A binder for this site on Utp24, the 30S processome protein of a Candidatus Bathyarchaeota archaeon, faces a surface of mixed chemistry. Nonpolar helical side chains lie beside a short loop with exposed backbone, and both are bordered by flexible, charged residues. Covering such a surface displaces water from oily and polar groups alike.

The target sequence, which may be a single domain of the protein, is: MPIKIILDSNFLLIPFQFGVNIFEAIEDLLDRNIEFIVLPQIIEEVKRIANGMGNDSRGAKLALKLIEERCKVLDLEGIKGLGVDESIVRAAVKLGAAVATNDKELRRKLRSKGIPTIFLRERSHLDIDGYIP

The starting design, an 86-residue minibinder that meets the target with helices 1 and 4, is: DDREDFRDLAEFLIERFDQDPEDRTEAKREIRSLAREWLNDEIDQEESLERMIDIAEDQMEEAEEADDRERRNRYSFVLELYSIFQ

Predicted starting complex, target first:
């Protein structure tokens, strides 16, 4: 039974910002079968970055291709109209998933609900806060 | 459009690989040179990818032998990108 990991938009940009293969790094960290999940709201956020003029626009275009290759896009009932962070929390509870994110406020919120998080440490490697059964 | 998508990869490799001062640099220069050769129509996409893949695989093997996890992971990422375009 694969472990489900929901990826935040900032996490999907890490490979292009820091040269870290997040998919392999998560697989090595957990040593389990993993299903990487991306919510539609996260896809839209990555698309906006890809179409913008910022430094991350090219990485975001390439990230969209990695999402097609490595991730499952799940549109869940009950998350439409929620903010991105609330959507992630709701989806994590619904799916029994961990969440990969560097957003410190989101990590605190997830921790308060007992949801495990994966985050980037020192711009180079991943670590986990919490326990994945 | 495969060509436009591959241009995004080539330009990412040129921009990104110049910005990492800790990467030991011959492989990085070769990958960047291949990206530029493709942009200048000096080699085709298949040849560019094949040579970039060989370089990245060699780098992963060297990193694994040296127990250099960051380098291994970095070139693993580069290989994953190349697989999209094969």
């Amino acid at each position: 039974m694969p472990i489900k990991i929901i990826l935040d938009s900032n996490f999907l940009l890490i490979p292009f910002q820091f040269g870290v293969n997040i998919f392999e790094a998560i697989e090595d960290l957990l040593d389990r079968n993993i299903e990487f999940i991306v919510l539609p709201q996260i896809i839209e956020e990555v698309k906006r970055i890809a179409n913008g003029m910022g430094n991350d626009s090219r990485g975001a275009k390439l990230a969209l291709k990695l999402i097609e290759e490595r991730c499952k896009v799940l549109d869940l009932e009950g998350i439409k109209g929620l903010g991105v962070d609330e959507s992630i929390v709701r989806a994590a509870v619904k799916l029994g998933a961990a969440v990969a994110t560097n957003d410190k406020e989101l990590r605190r919120k997830l921790r308060s609900k007992g949801i495990p998080t994966i985050f980037l440490r020192e711009r180079s490697h991943l670590d986990i806060d919490g326990y994945i059964p | 459009d495969d060509r436009e998508d591959f241009r995004d990869l080539a330009e990412f490799l040129i921009e990104r690989f110049d910005q990492d001062p800790e990467d030991r640099t011959e492989a990085k220069r070769e990958i960047r040179s291949l990206a530029r050769e493709w942009l200048n129509d000096e080699i085709d996409q298949e040849e560019s990818l094949e040579r970039m893949i060989d370089i990245a695989e060699d780098q992963m093997e060297e990193a694994e032998e040296a127990d250099d996890r960051e380098r291994r992971n970095r070139y693993s990422f580069v290989l994953e990108l190349y697989s999209i375009f094969q």

All structures and all shifts in binding described here are computed, and none has been checked by experiment. At each step, a script applies a set of mutations to the current lead, the best design up to that point.

The first step makes D23→A in a binder loop and M60→R in helix 3, where neither original residue keeps contact with the target. The resulting complex is predicted to be tighter than the starting one, and the variant becomes the current lead. The new residues also lie away from the target. Binder R72 gains a salt bridge to target D28 while other contacts lapse, but the interface offers no clear explanation for the gain.

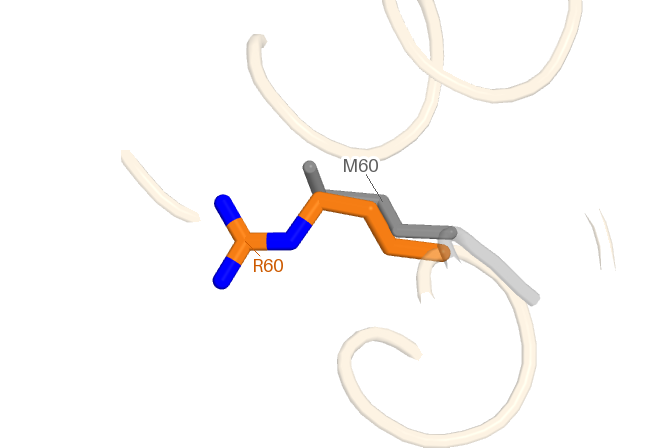
The site of M60→R, with the old side chain in gray and the new in orange; target residues, blue in close-ups, are too distant to appear. Throughout, dashed lines are the polar contacts of just the one model drawn; the description keeps to bonds found in a majority of the models.

The second step combines E15→N, E70→V and F77→P. Binder E15 pairs with target R58, E70 grazes target S124, and F77 rests against target P15, F16 and N21. The computed effect is a steep fall in affinity, and the lead is retained. No reliable bound arrangement emerges. Proline lacks the amide hydrogen that a helix needs and plausibly distorts helix 4, although the loss of the E15 charge may contribute.

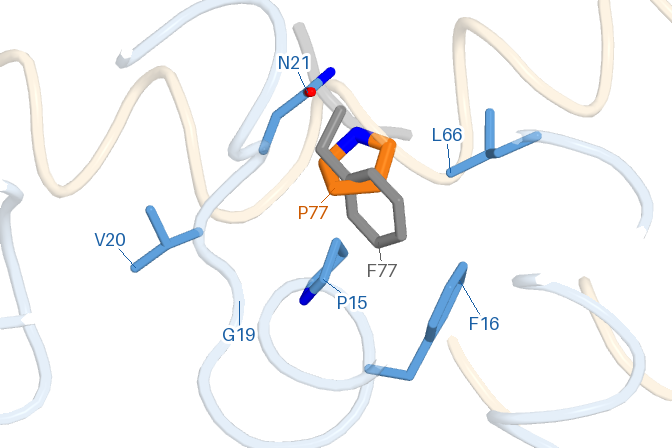
F77→P, with target P15, F16, the G19 to N21 loop and L66.

Next come E11→I and E70→Q. Binder E11 lies along target R58 and forms a salt bridge with it, while E70 skims target S124. The change is predicted to hurt binding and is dropped. I11 still touches that arginine but cannot pair with its charge, and Q70 only brushes target S124 and H125. The missing ion pair may matter in this lead, though the two mutations are not separated.

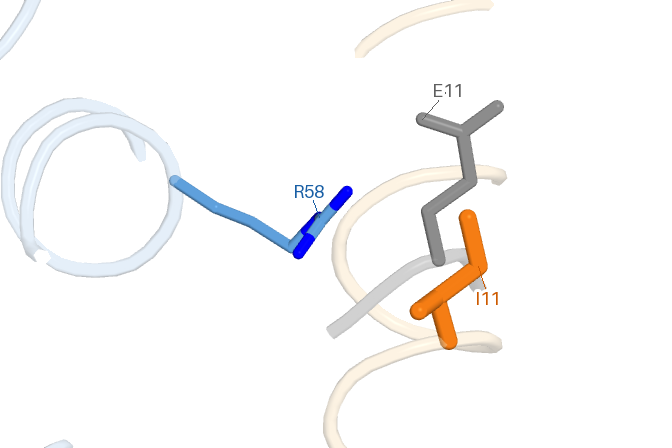
E11→I beside target R58.

Consider now N73→D, R74→W and I84→L, all in helix 4. Binder N73 hydrogen-bonds to target E24 and the backbone of target N21, R74 grazes target F18 and G19, and I84 lies against target K65, L66 and E69. Modelled binding is far weaker, so the lead stands. L84 keeps the same partners and W74 settles on target G19, but D73 makes only glancing contacts, and binder R72 loses target D28. Aspartate is the likeliest cause, since it cannot donate the hydrogen bonds of an amide and brings negative charge toward target E24.

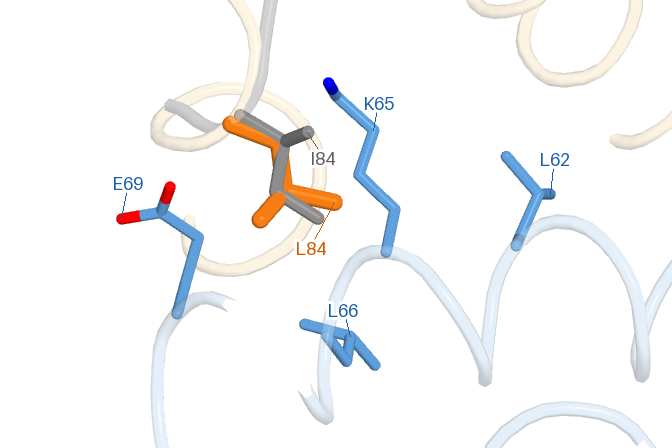
I84→L among target L62, K65, L66 and E69.

The fifth step makes D5→L, L49→V and E70→K. Binder D5, in helix 1, forms a salt bridge with target K65, L49 in helix 3 has no target partner, and E70 just reaches target S124. In this variant, predicted recognition of the target is better, and all three mutations are carried forward. L5 lies across target K61, L62 and K65, whereas V49 and K70 make no lasting contact. Leucine probably suits this patch because lysine stems are hydrocarbon and, with the neighbouring leucine, form a nonpolar ledge, but its contribution is not isolated.

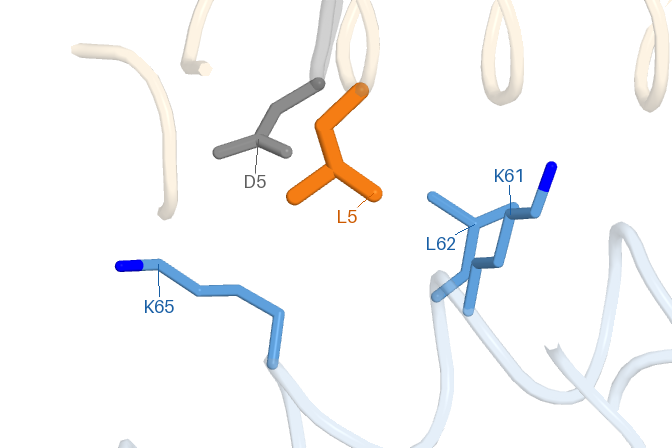
D5→L with target K61, L62 and K65.

The next set is F12→N, E15→V, R16→E and R74→F. In helix 1, F12 covers target F16 and L62, E15 pairs with target R58, and R16 bonds to the backbone of target N55; in helix 4, R74 grazes target G19. Introducing the set is expected to lower binding sharply, and it is not kept. N12 touches target F16 and bonds to its backbone, but V15 has no partner, and E16 and F74 hardly reach the target. Losing a salt bridge, a hydrogen bond and nonpolar cover together may be more than helix 1 can absorb.

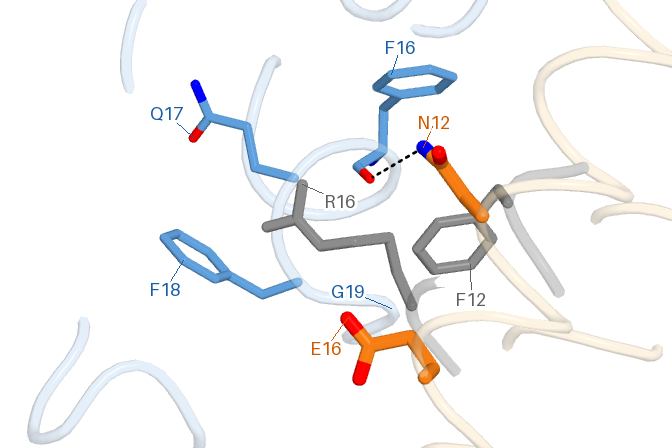
F12→N and R16→E near target F16, Q17, F18 and G19, with the old binder overlaid on the new pose.

The seventh step places aromatic rings along helix 4 through R72→Y, F77→Y and E80→F. Binder R72 pairs with target E24 and D28, and F77 sits on target P15, F16 and N21. E80 bonds to target N21, leans on target L66 and pairs with target R70. The modelled complex is much less tight than that of the current lead, which remains. The binder shifts position, with Y72 out of contact, Y77 bonded to the backbone of target P15, and F80 against target P15, N21, F23 and L66. The new packing apparently fails to repay the salt bridges surrendered.

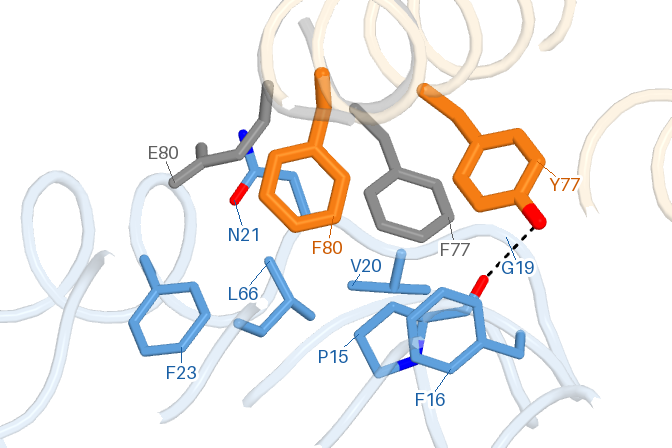
E80→F and F77→Y, with target residues including P15, G19, N21, F23 and L66.

F12→Y and E15→P follow, replacing the ring that covers target F16 and L62 and the carboxylate that pairs with target R58. Their predicted effect is to lower affinity, and both are discarded. Y12 bonds to the backbone of target P15 and F16 but leaves target L62, and the binder's new proline has no target partner. The lost salt bridge and strain in helix 1 are both plausible causes.

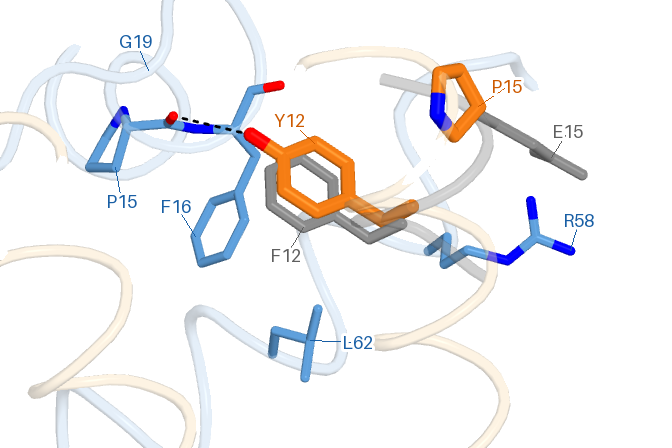
F12→Y and E15→P, with target P15, F16, G19, R58 and L62.

The ninth step brings R16→L, F77→L, E80→D and I84→L. Binder R16 bonds to the backbone of target N55, F77 meets target P15, F16 and N21, E80 engages target N21, L66 and R70, and I84 lies on target K65, L66 and E69. The change is predicted to help binding, and this variant becomes the current lead. L77 fits against target P15, G19 and N21, and D80 preserves the hydrogen bond to target N21 and the salt bridge to target R70. L84 keeps its neighbours, while L16 merely brushes target G19. Binder S76 adds a backbone hydrogen bond to target N21, and binder F85 reaches target K65. Smaller side chains may let helix 4 settle closer to the loop, though no single mutation can be credited.

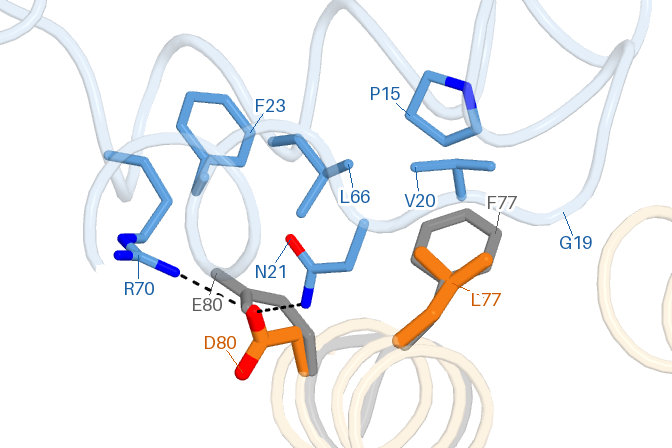
F77→L and E80→D, with target residues including P15, G19, N21, L66 and R70.

Take next L16→I, R74→I and L84→Y. Binder L16 grazes target G19, R74 now bonds to the backbone of that glycine, and L84 rests on target K65, L66 and E69. Computed binding suffers greatly, and the lead is unchanged. I16 loses contact, I74 touches the glycine without a hydrogen bond, and Y84 engages only target K65. The tyrosine may be too large for a seat that accommodates leucine or isoleucine, and the other mutations may add to the cost.

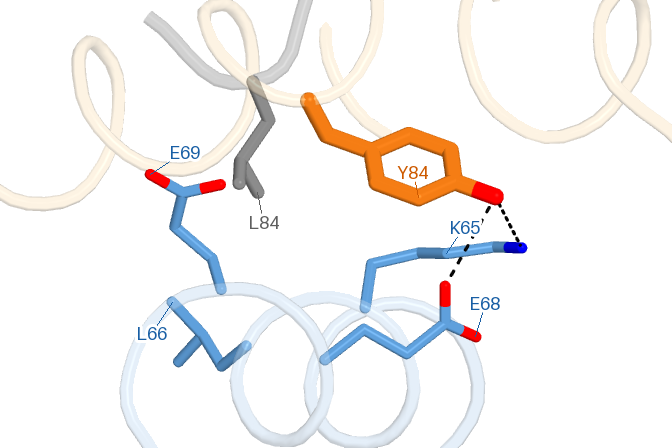
L84→Y with target K65, L66, E68 and E69.

Q19→D in helix 1 and L79→I in helix 4 alter binder residues with no persistent target contact. Predicted recognition is essentially intact in this variant, but without a gain it is not adopted. The replacements likewise stay clear of the target, which probably explains the indifference.

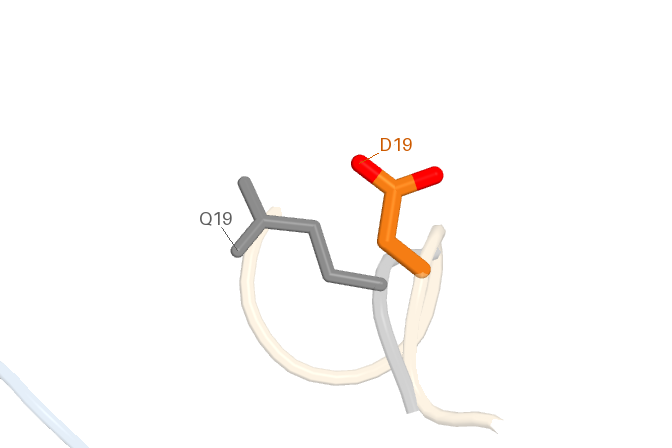
Q19→D, with no target residue near enough to show.

The twelfth step makes R51→E and A63→S, at helix 3 positions outside the interface. Introducing them is expected to leave binding about where it is, and the lead stays. Neither new residue meets the target, so the charge reversal seems too remote to matter.

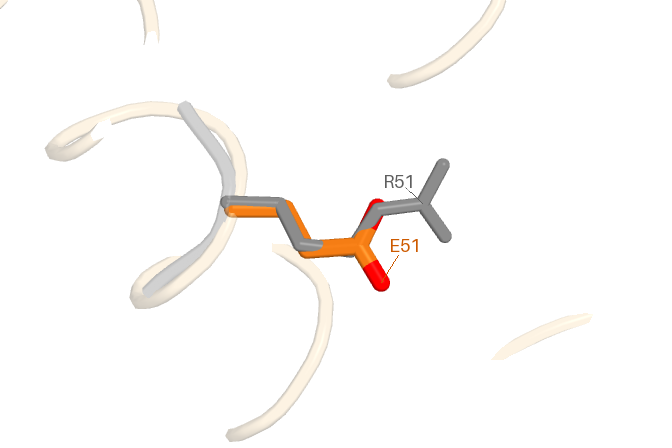
R51→E, with the target out of range.

F12→D and R74→A replace a ring resting on target F16 and an arginine bonded to the backbone of target G19. The complex is predicted to be far less tight than that of the current lead, and the pair is rejected. D12 forms a salt bridge with target R58 in place of the contact with target F16, and A74 touches nothing on the target. A new, probably exposed ion pair seems poor compensation for releasing both the phenylalanine and the loop.

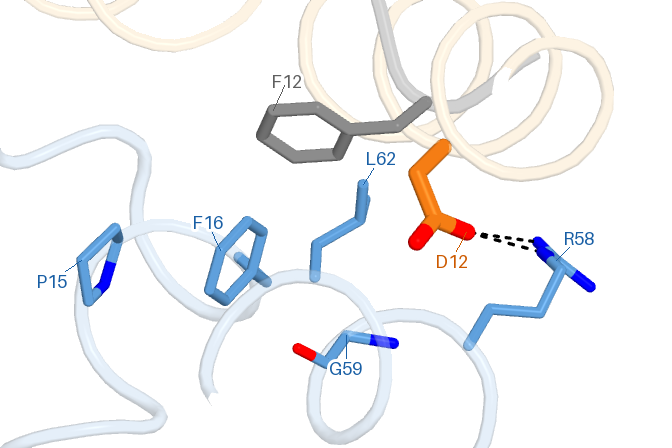
F12→D with target P15, F16, R58, G59 and L62.

The fourteenth step pairs D41→G in a binder loop with Y82→L in helix 4, where neither original residue holds the target. Modelled affinity stays much the same, and the lead is kept. The new residues make no target contact either, and although binder E11 regains its salt bridge to target R58, no benefit is evident.

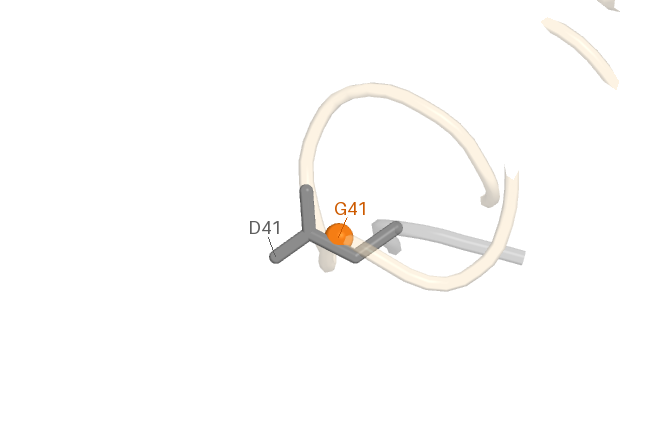
D41→G, with no target residue in view.

D44→T in a loop and R71→D in helix 4 again replace binder residues without a target partner. The change is computed to be roughly neutral for binding and is not carried forward. The interface contacts are unaltered, presumably because position 71 faces away from the target despite its engaged neighbours.

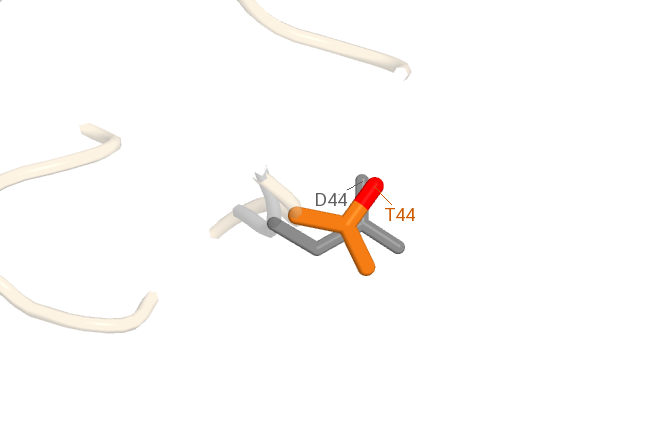
D44→T, too far from the target for any of its residues to be drawn.

Turn now to E11→N, D80→E and L81→M. Binder E11 skims target R58, D80 engages target N21 and R70, and L81 lies against target F16 and L66. Predicted binding hardly changes, so the lead remains. N11 is equally marginal, E80 keeps the same polar partners while adding some packing, and M81 extends to target L62. Each interaction keeps its chemical character, which suggests that either acid can serve at position 80.

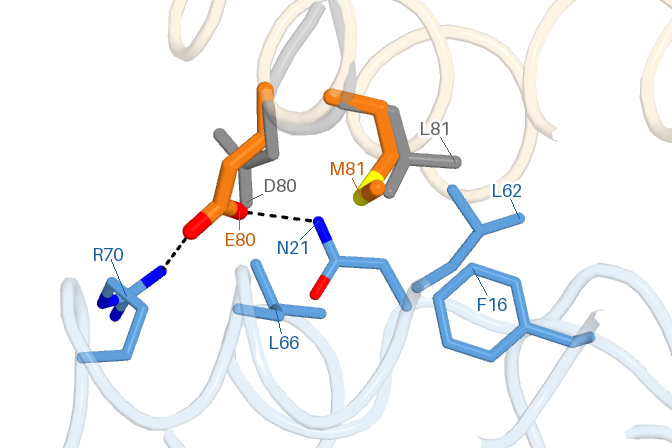
D80→E and L81→M, with target F16, N21, L62, L66 and R70.

The seventeenth step combines F12→N, K70→I and R74→W. Binder F12 sits on target F16, K70 has no target partner, and R74 bonds to the backbone of target G19. In this variant, modelled recognition is about as good as before, and the lead is not replaced. N12 touches target F16 and R58 and bonds to the backbone of the former, W74 lies on target G19, and I70 grazes target S124. Binder D8 and E11 also gain salt bridges to target R58. Both F12→N and R74→W appeared earlier in sets that fared badly, so those losses probably depended on their companions or on the earlier leads.

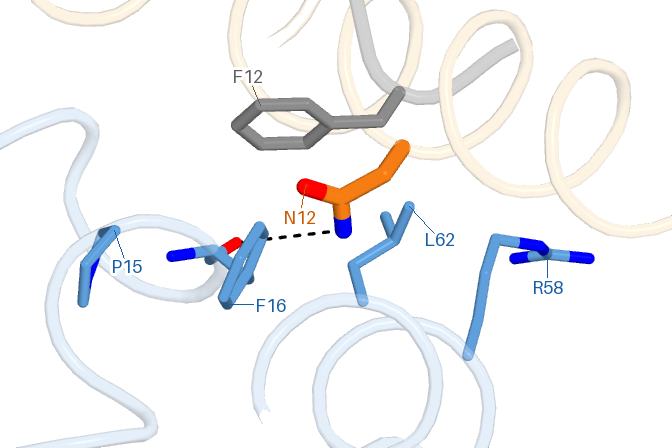
F12→N with target P15, F16, R58 and L62.

Another set comprises E11→L, N73→P, L81→Y and F85→L. Binder E11 brushes target R58, N73 bonds to the backbone of target N21, L81 contacts target F16 and L66, and F85 leans on target K65. Introducing these mutations is predicted to lower binding severely, and none is kept. The binder can no longer be placed on the target with confidence. Proline would remove the side-chain amide and could disturb helix 4, while tyrosine may crowd the nonpolar patch.

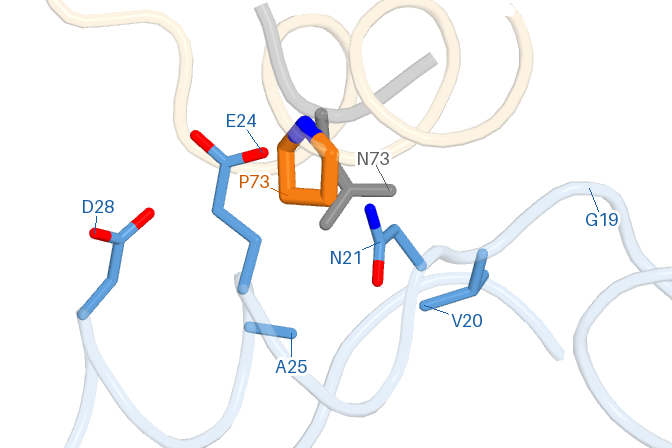
N73→P with target G19, V20, N21, E24, A25 and D28.

L77→M and L81→M exchange two binder leucines, the first lying on target P15, G19 and N21 and the second on target F16 and L66. The computed complex is less tight than that of the current lead, which is retained. M77 lets go of target P15, M81 trades target L66 for that proline, and binder S76 loses a hydrogen bond to target N21. Since M81 was tolerated in another combination, the flexible methionine at position 77, or the pairing of the two, is the likelier cause.

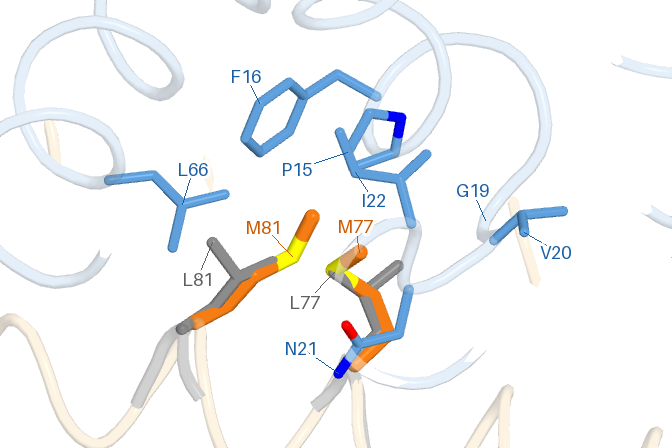
L77→M and L81→M, with target residues including P15, F16, G19, N21 and L66.

The best design overall is therefore the lead from the ninth step, carrying D5→L, R16→L, D23→A, L49→V, M60→R, E70→K, F77→L, E80→D and I84→L. It is predicted to bind far better than the starting design, and its interface is modelled with confidence.

Its sequence is: DDRELFRDLAEFLIELFDQDPEARTEAKREIRSLAREWLNDEIDQEESVERMIDIAEDQREEAEEADDRKRRNRYSLVLDLYSLFQ

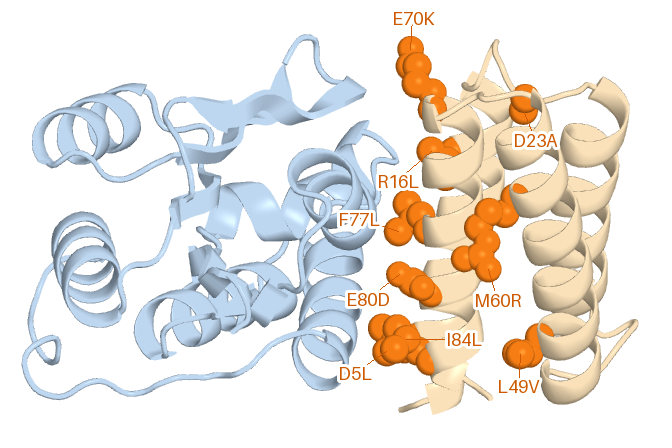
The whole final complex, with the target in pale blue, the binder in pale orange and side chains that differ from the start as orange spheres.

The predictions favor a binder whose helix 4 holds the target loop through hydrogen bonds and covers the adjoining nonpolar surface with moderately sized side chains. Binder N73, S76 and an acid at position 80 converge on target N21. That acid also pairs with target R70, while binder R72 pairs with target E24 and D28. Leucines at binder positions 77, 81 and 84 suit the surface running from target P15 and F16 to K65 and L66. In helix 1, the favored design places leucine at position 5 against target K61, L62 and K65, and glutamate at position 15 opposite target R58. Binder positions 12 and 74 allow some latitude: phenylalanine with arginine, or asparagine with tryptophan, can keep contact with target F16 and G19.

The predictions disfavor sets of mutations that put proline in either contacting helix, aspartate at binder position 12 or 73, aromatic rings in place of the charges at 72 and 80, tyrosine at 81 or 84, or methionine at both 77 and 81. Each of these warnings is inferred from mutations made in combination. Positions away from the interface are mostly tolerant, and an added contact does not by itself improve predicted binding.